Interviewer: How does a nanobody grip a site made largely of loops, where charged side chains and backbone groups mingle with greasy ones? The target is an XRE family transcriptional regulator.

Target sequence: MEVKVRLVKLNKTQKWLIEEVKKLLPETYLDTSNLYKIMTGEIKSNKIEAAINEVLDINYTQNSENVNS

Starting nanobody: QVQLQESGGGLVQPGGSLRLSCAASGRTSSRYTAGWFRQAPGKGREFVASIASPDDIEDYTDSVKGRFTISRDNAKNTMYLQMNNLKPEDTATYYCARYDSSRPSRDEEYYDHWGQGTQVTVSS

This is the structural model for those sequences.
Amino acid sequence: MEVKVRLVKLNKTQKWLIEEVKKLLPETYLDTSNLYKIMTGEIKSNKIEAAINEVLDINYTQNSENVNS
Amino acid sequence: QVQLQESGGGLVQPGGSLRLSCAASGRTSSRYTAGWFRQAPGKGREFVASIASPDDIEDYTDSVKGRFTISRDNAKNTMYLQMNNLKPEDTATYYCARYDSSRPSRDEEYYDHWGQGTQVTVSS
Repeated sequence: MEVKVRLVKLNKTQKWLIEEVKKLLPETYLDTSNLYKIMTGEIKSNKIEAAINEVLDINYTQNSENVNS
Repeated sequence: QVQLQESGGGLVQPGGSLRLSCAASGRTSSRYTAGWFRQAPGKGREFVASIASPDDIEDYTDSVKGRFTISRDNAKNTMYLQMNNLKPEDTATYYCARYDSSRPSRDEEYYDHWGQGTQVTVSS
């Protein structure tokens, strides 16, 4: 749920998020189904969840800097 | 061919803890799901927990959530099941199992490699 809200604020999609996570975790098999299950708590992955948070934090910081420029 | 060997079973009192190990030998894939199933006398074999590589996706049956933790050590090619707050209903033969896919499943028919089993007995 929090991930979904953050994506809306960044004007980004779940597909975009998956592609950004793949840049941090090139060996990942993250897809839309696994992402949904992680977001609902049906399954758990500390590795994927950390990558999601890193992607979202980096892009929030970059968007804030762009607003000032 | 992958060979699996469980260890760490035993007799423990209710509320106790055990750590099961599943050592894998032979040719292994970096893309796999490994898991634990258990079978009590007179009952069918049931899913307990799994971990899928490389994303370390963990899945647990509801009755063990919060009490059991699955993990793996890539350097030792070993999977673990930490079992805390054990209850008499956890008494069973525990089997480790594995198949070559990063997509997890609770269905035992997906698992094509199995260990011999280790006994866990929770009794006063």

Designer: It has to cover the greasy surfaces while finding partners for any polar groups it takes away from water. All structures and binding effects here are computed, not measured. Numbering runs sequentially along each chain, without an antibody scheme.

Initially, the binder's CDR2 loop lies along target residues 27 to 29 and 43 to 48. CDR1 and CDR3 both reach target Tyr29, and CDR3 also meets target Asp31.

Interviewer: What happens with serine 102 to glycine, in the binder's CDR3?

Designer: The mutation is predicted to be helpful. Ser102 rests against target Tyr29, which glycine only grazes, but binder Arg103 now reaches that ring and binder Ile57 meets target Ile48. Removing the side chain may let the neighbors settle closer. This becomes the current lead.

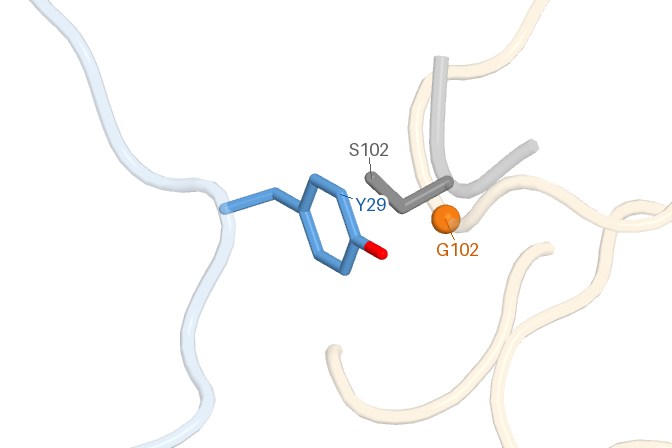
Serine 102 to glycine beside target Tyr29, with the old side chain gray, the new one orange and target residues blue. These views use one predicted model apiece and draw its polar contacts as dashes; the text follows the consensus of the predictions, so the two can differ.

Interviewer: And arginine 103 to tyrosine with tyrosine 110 to aspartate, both in CDR3?

Designer: Together they are predicted to be helpful, and both carry forward. Arg103 lies against target Tyr29 and forms a salt bridge with target Asp31. Tyrosine presses on both and hydrogen-bonds to Asp31. Position 110 has no lasting target contact either way, so 103 is the likelier cause, though the pairing leaves that open.

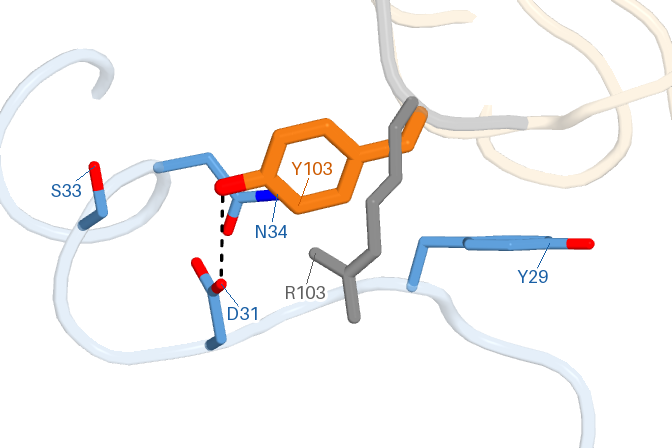
Arginine 103 to tyrosine near target Tyr29 and Asp31.

Interviewer: What about aspartate 55 to serine in CDR2, with serine 101 to histidine in CDR3?

Designer: That pair is predicted to be very harmful, leaving no reliable binding arrangement. Asp55 nestles against target Thr28 and Ile48 and hydrogen-bonds to Thr28, the Tyr29 backbone and, through its own backbone, Ser45. Serine may be too short to maintain that network. Alternatively, histidine may crowd the spot where Ser101 brushes target Tyr29.

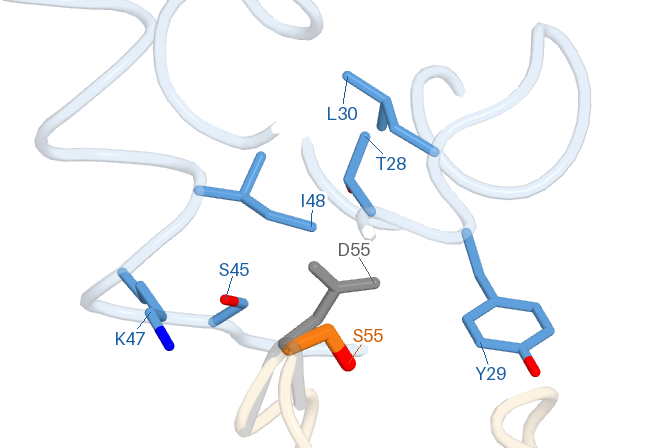
Aspartate 55 to serine, overlaid on the earlier pose near target Thr28, Tyr29, Ser45 and Ile48.

Interviewer: Take tyrosine 103 to lysine, plus glutamate 109 to aspartate, also in CDR3.

Designer: This combination is predicted to be harmful. Lysine still meets target Tyr29, but trades tyrosine's packing and hydrogen bond with target Asp31 for a salt bridge. A flexible charged chain may suit this surface less than a ring does. Position 109 has no stable target contact before or after, but could contribute.

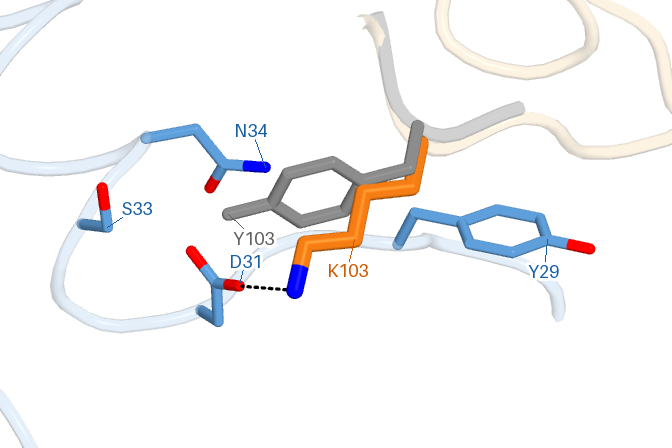
Tyrosine 103 to lysine near target Tyr29 and Asp31.

Interviewer: How do glycine 102 to arginine and aspartate 110 to glutamate fare?

Designer: They are predicted to be strongly harmful. Arginine leans on target Tyr29, and binder Asp56 and Glu58 gain contacts, while 110 still has no steady partner. However, binder Tyr103 loses target Tyr29, Ile57 loses target Ile48, and Asp59 loses target Ile43. Bulk at 102 may disturb the fit, but this trial cannot separate the mutations.

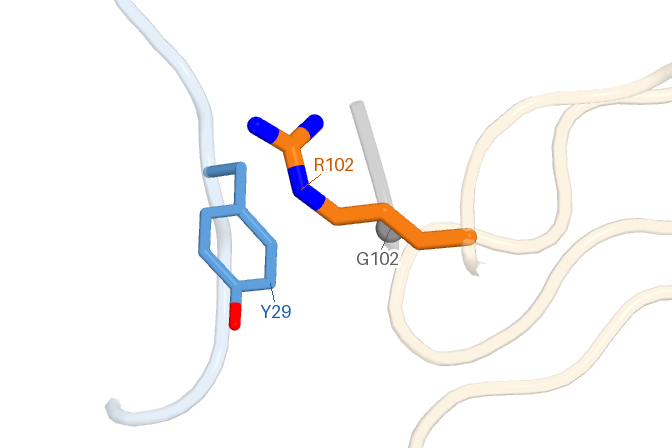
Glycine 102 to arginine beside target Tyr29.

Interviewer: What does aspartate 56 to histidine do in CDR2?

Designer: It is predicted to be very harmful, and no dependable complex emerges. In the current lead, Asp56 only skims target Lys44, Ser45 and Lys47, so direct contacts explain little. Its negative charge may complement those lysines, or its small size may suit the loop.

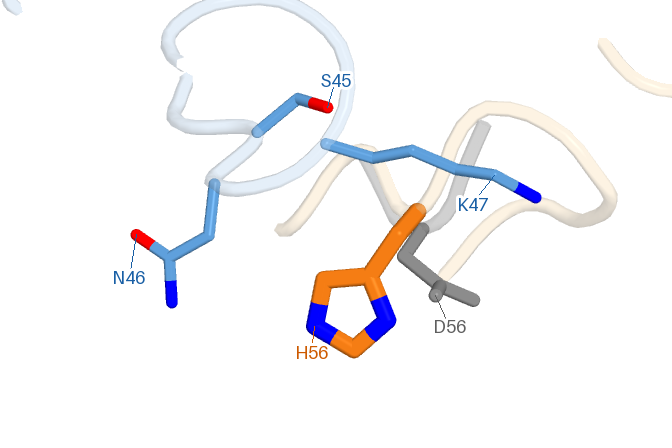
Aspartate 56 to histidine, overlaid on the earlier pose near target Ser45, Asn46 and Lys47.

Interviewer: And tyrosine 103 to phenylalanine?

Designer: Removing just that hydroxyl is predicted to be highly harmful. The ring stays against target Tyr29, but both the hydrogen bond and the packing with target Asp31 disappear. That suggests the position needs a donor for the carboxylate as well as a surface to pack with.

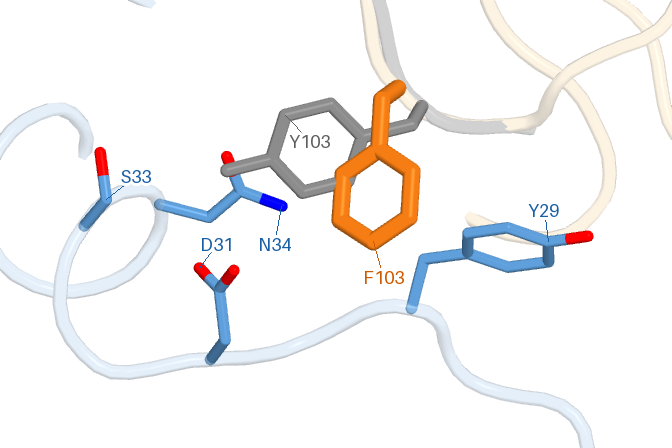
Tyrosine 103 to phenylalanine near target Tyr29 and Asp31.

Interviewer: How about serine 101 to glycine?

Designer: This too is predicted to be very harmful. Serine's light touch on target Tyr29 goes, binder Tyr103 loses its Tyr29 packing and its hydrogen bond to target Asp31, and binder Ile57 leaves target Ile48. Serine may help hold CDR3 in a shape that glycine loosens.

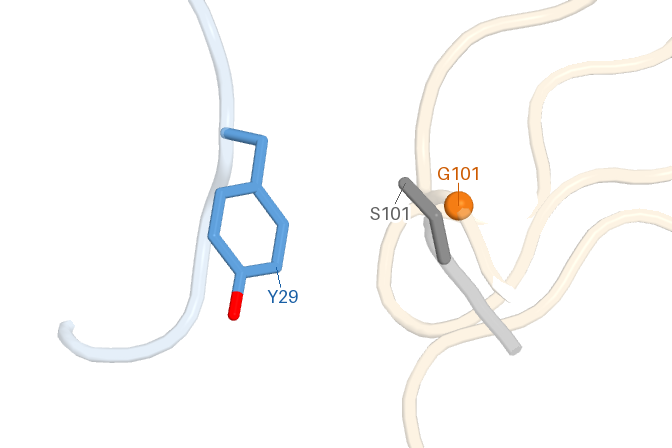
Serine 101 to glycine beside target Tyr29.

Interviewer: In CDR2, what comes of glutamate 58 to serine with aspartate 59 to isoleucine?

Designer: The pair is predicted to be severely harmful, with no credible docking. Glu58 makes a backbone-to-backbone hydrogen bond with target Lys44, and Asp59 rests on target Ile43. Serine could in principle keep that bond, and isoleucine could pack, so the contacts offer no clear explanation. Losing two negative charges near a lysine might matter.

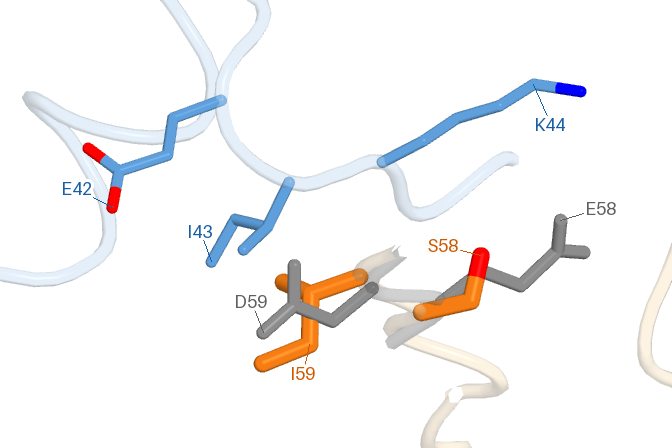
Glutamate 58 to serine and aspartate 59 to isoleucine, overlaid on the earlier pose near target Glu42, Ile43 and Lys44.

Interviewer: And glutamate 58 to isoleucine with serine 101 to leucine?

Designer: Again the combination is predicted to be very harmful, and the binder's placement becomes uncertain. Branched isoleucine might disturb the backbone pairing with target Lys44, or leucine might not fit beside target Tyr29. Either could be responsible.

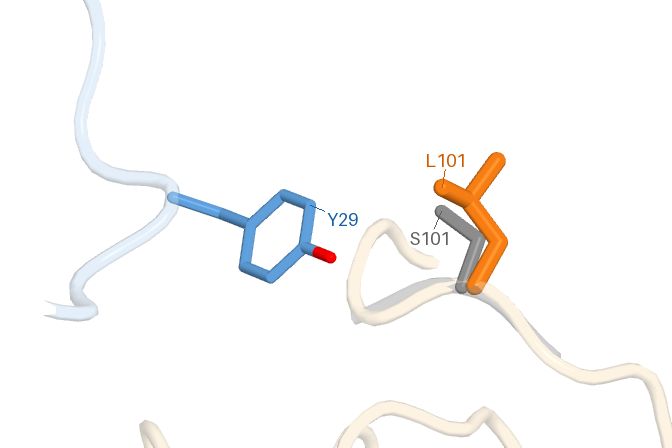
Serine 101 to leucine, overlaid on the earlier pose beside target Tyr29.

Interviewer: What about proline 54 to threonine, in CDR2?

Designer: It is predicted to be strongly harmful, with no trustworthy pose remaining. Pro54 sits against target Glu27 and Tyr29, and its backbone hydrogen-bonds to target Lys47. Its rigid ring probably provides packing while also shaping the turn that presents binder Asp55.

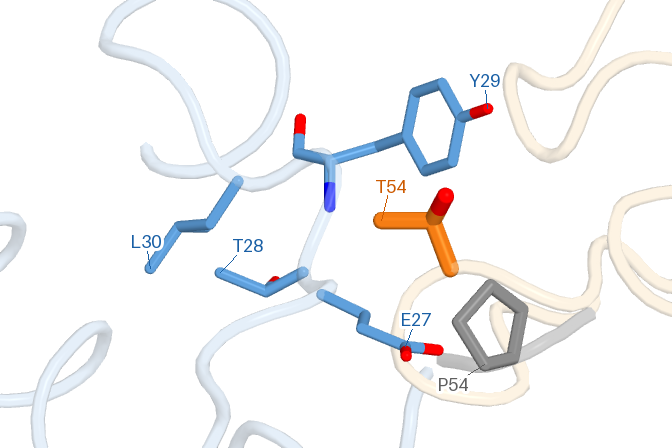
Proline 54 to threonine, overlaid on the earlier pose near target Glu27, Thr28 and Tyr29.

Interviewer: What follows from isoleucine 57 to phenylalanine, in the same loop?

Designer: That mutation is predicted to be helpful and joins the current lead. Isoleucine contacts target Ile43 and Ile48. Phenylalanine keeps both and also reaches target Tyr29, Asn34, Ile38 and Ser45. The broader ring appears to fill a largely hydrophobic hollow that isoleucine only partly occupies.

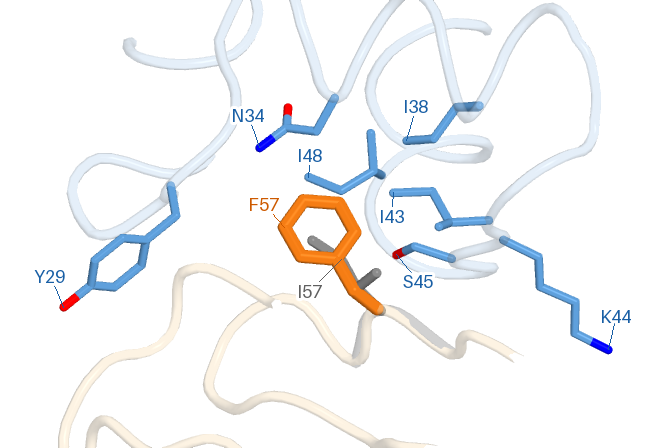
Isoleucine 57 to phenylalanine among target Tyr29, Asn34, Ile38, Ile43, Ser45 and Ile48.

Interviewer: With Phe57 present, how does glycine 102 to arginine do by itself?

Designer: Alone, it is predicted to be very harmful. Arginine again lies on target Tyr29, and binder Arg31, Asp56 and Glu58 gain contacts. Yet binder Phe57 loses target Tyr29, Pro54 loses target Glu27, and Asp59 loses target Ile43. The added contacts seem a poor exchange for the displaced packing.

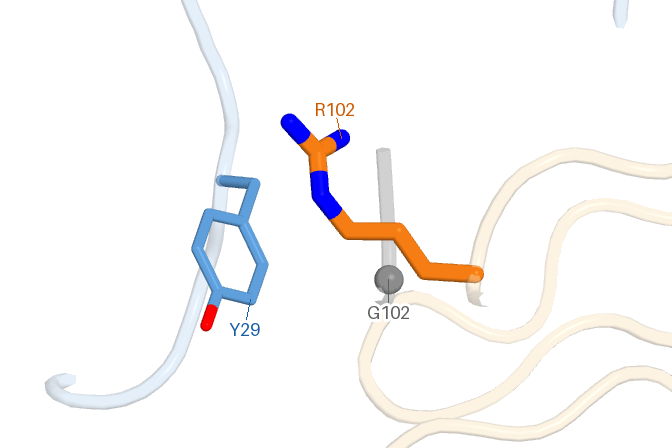
Glycine 102 to arginine beside target Tyr29.

Interviewer: And aspartate 56 to isoleucine?

Designer: It is predicted to be highly harmful, yielding no convincing complex. Like histidine, isoleucine removes the negative charge and changes the shape near target Lys44 and Lys47. Either effect could explain why such a lightly contacting residue matters.

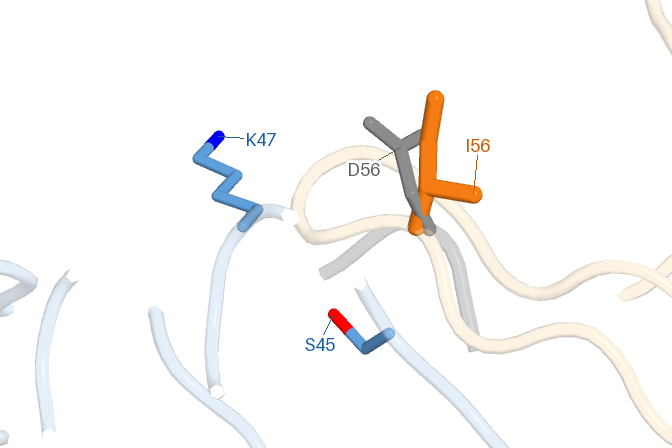
Aspartate 56 to isoleucine, overlaid on the earlier pose near target Ser45 and Lys47.

Interviewer: What of serine 53 to isoleucine, in CDR2, with aspartate 56 to arginine?

Designer: Together they are predicted to be very harmful, and no pose is well supported. Ser53 only brushes target Tyr29, where isoleucine could cause crowding. Arginine would put positive charge near the target's lysines. That fits the other replacements at 56, though the blame may be shared.

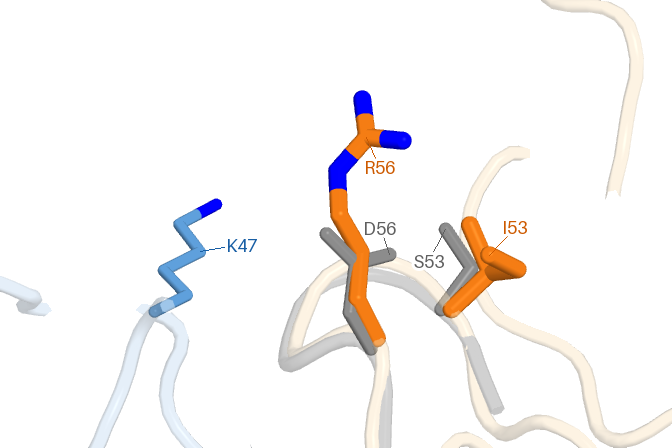
Aspartate 56 to arginine and serine 53 to isoleucine, overlaid on the earlier pose with target Lys47.

Interviewer: How about aspartate 59 to leucine with serine 101 to threonine?

Designer: These are predicted to be severely harmful, with no reliable placement. Leucine looks a reasonable partner for target Ile43, and threonine keeps a hydroxyl near target Tyr29, so contacts alone do not explain it. One or both may alter loop shape.

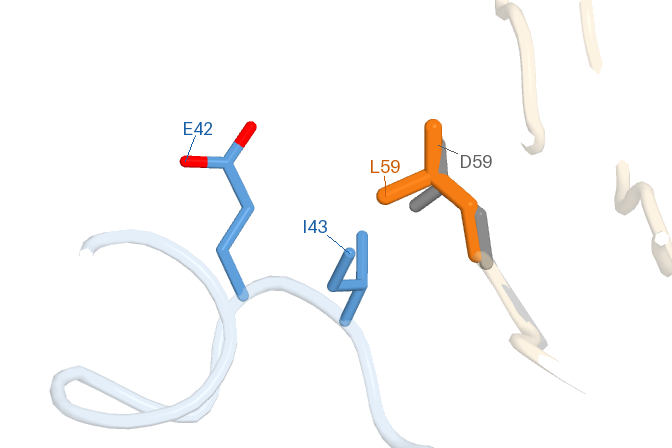
Aspartate 59 to leucine, overlaid on the earlier pose near target Glu42 and Ile43.

Interviewer: In CDR1, what does arginine 31 to leucine do?

Designer: It is predicted to be very harmful. Binder Arg31 lies against target Glu27 and Tyr29, forming a salt bridge with Glu27. With leucine the pose shifts, and it meets target Tyr36 instead. Binder Phe57 and Tyr103 both lose Tyr29, and Tyr103 loses its hydrogen bond to target Asp31. The arginine probably helps orient the whole binder.

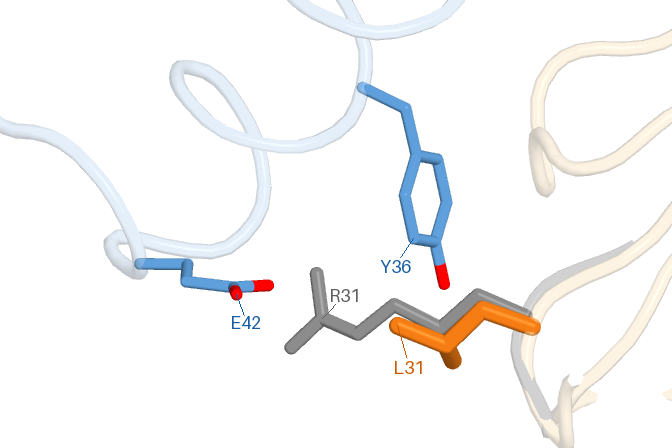
Arginine 31 to leucine near target Tyr36 and Glu42, with the old binder overlaid on the new pose.

Interviewer: And glycine 102 to phenylalanine?

Designer: That mutation is predicted to be strongly harmful, leaving the binding arrangement unresolved. Glycine hardly touches target Tyr29, but its lack of a side chain seems useful: serine, arginine and phenylalanine all fare worse there.

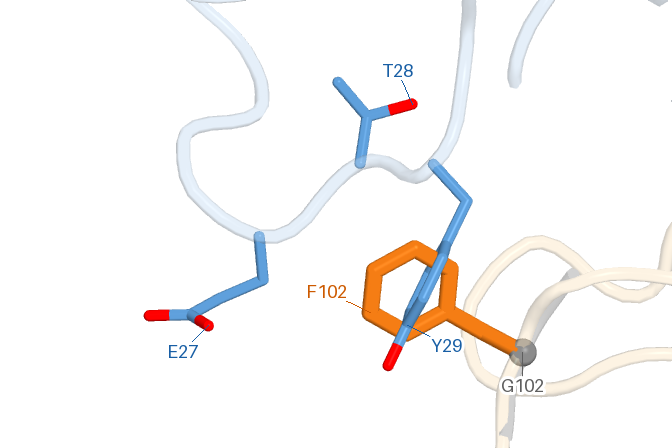
Glycine 102 to phenylalanine, overlaid on the earlier pose near target Glu27, Thr28 and Tyr29.

Interviewer: Which design comes out best overall?

Designer: The one carrying serine 102 to glycine, arginine 103 to tyrosine, tyrosine 110 to aspartate and isoleucine 57 to phenylalanine. It is predicted to be far better than the starting nanobody, with a confidently modelled interface.

Final sequence: QVQLQESGGGLVQPGGSLRLSCAASGRTSSRYTAGWFRQAPGKGREFVASIASPDDFEDYTDSVKGRFTISRDNAKNTMYLQMNNLKPEDTATYYCARYDSGYPSRDEEDYDHWGQGTQVTVSS

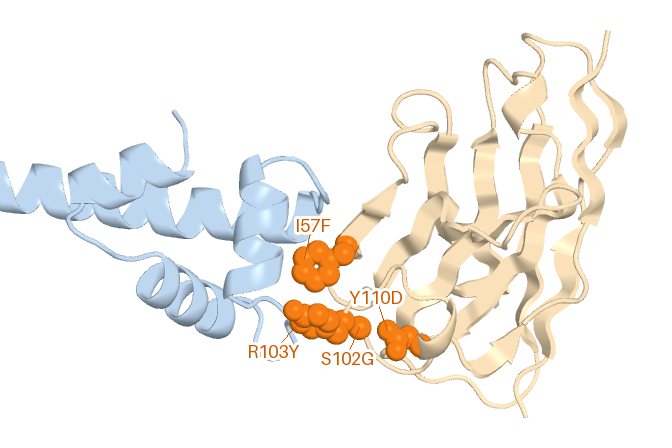
The final complex, with the target pale blue, the binder pale orange and side chains that differ from the start as orange spheres.

Interviewer: So what does this target want from a binder?

Designer: The predictions favor surrounding target Tyr29 with binder Arg31, Pro54, Phe57 and Tyr103, each of which also has another job. Position 31 supplies positive charge for target Glu27, and 54 a rigid turn. Position 57 offers an aromatic ring to target Ile38, Ile43 and Ile48, while 103 offers a ring with a hydroxyl for target Asp31.

They also favor keeping the binder's acidic CDR2 residues. Asp55 holds a hydrogen-bond network, Glu58 pairs with the target backbone and Asp59 rests on target Ile43, although those three are only changed in combination. Light contact is no sign that a position is free, as Asp56 and Ser101 show. The changes to avoid are bulk at 102, glycine at 101, losing the hydroxyl at 103, and giving up the charged side chains at 31 or 56.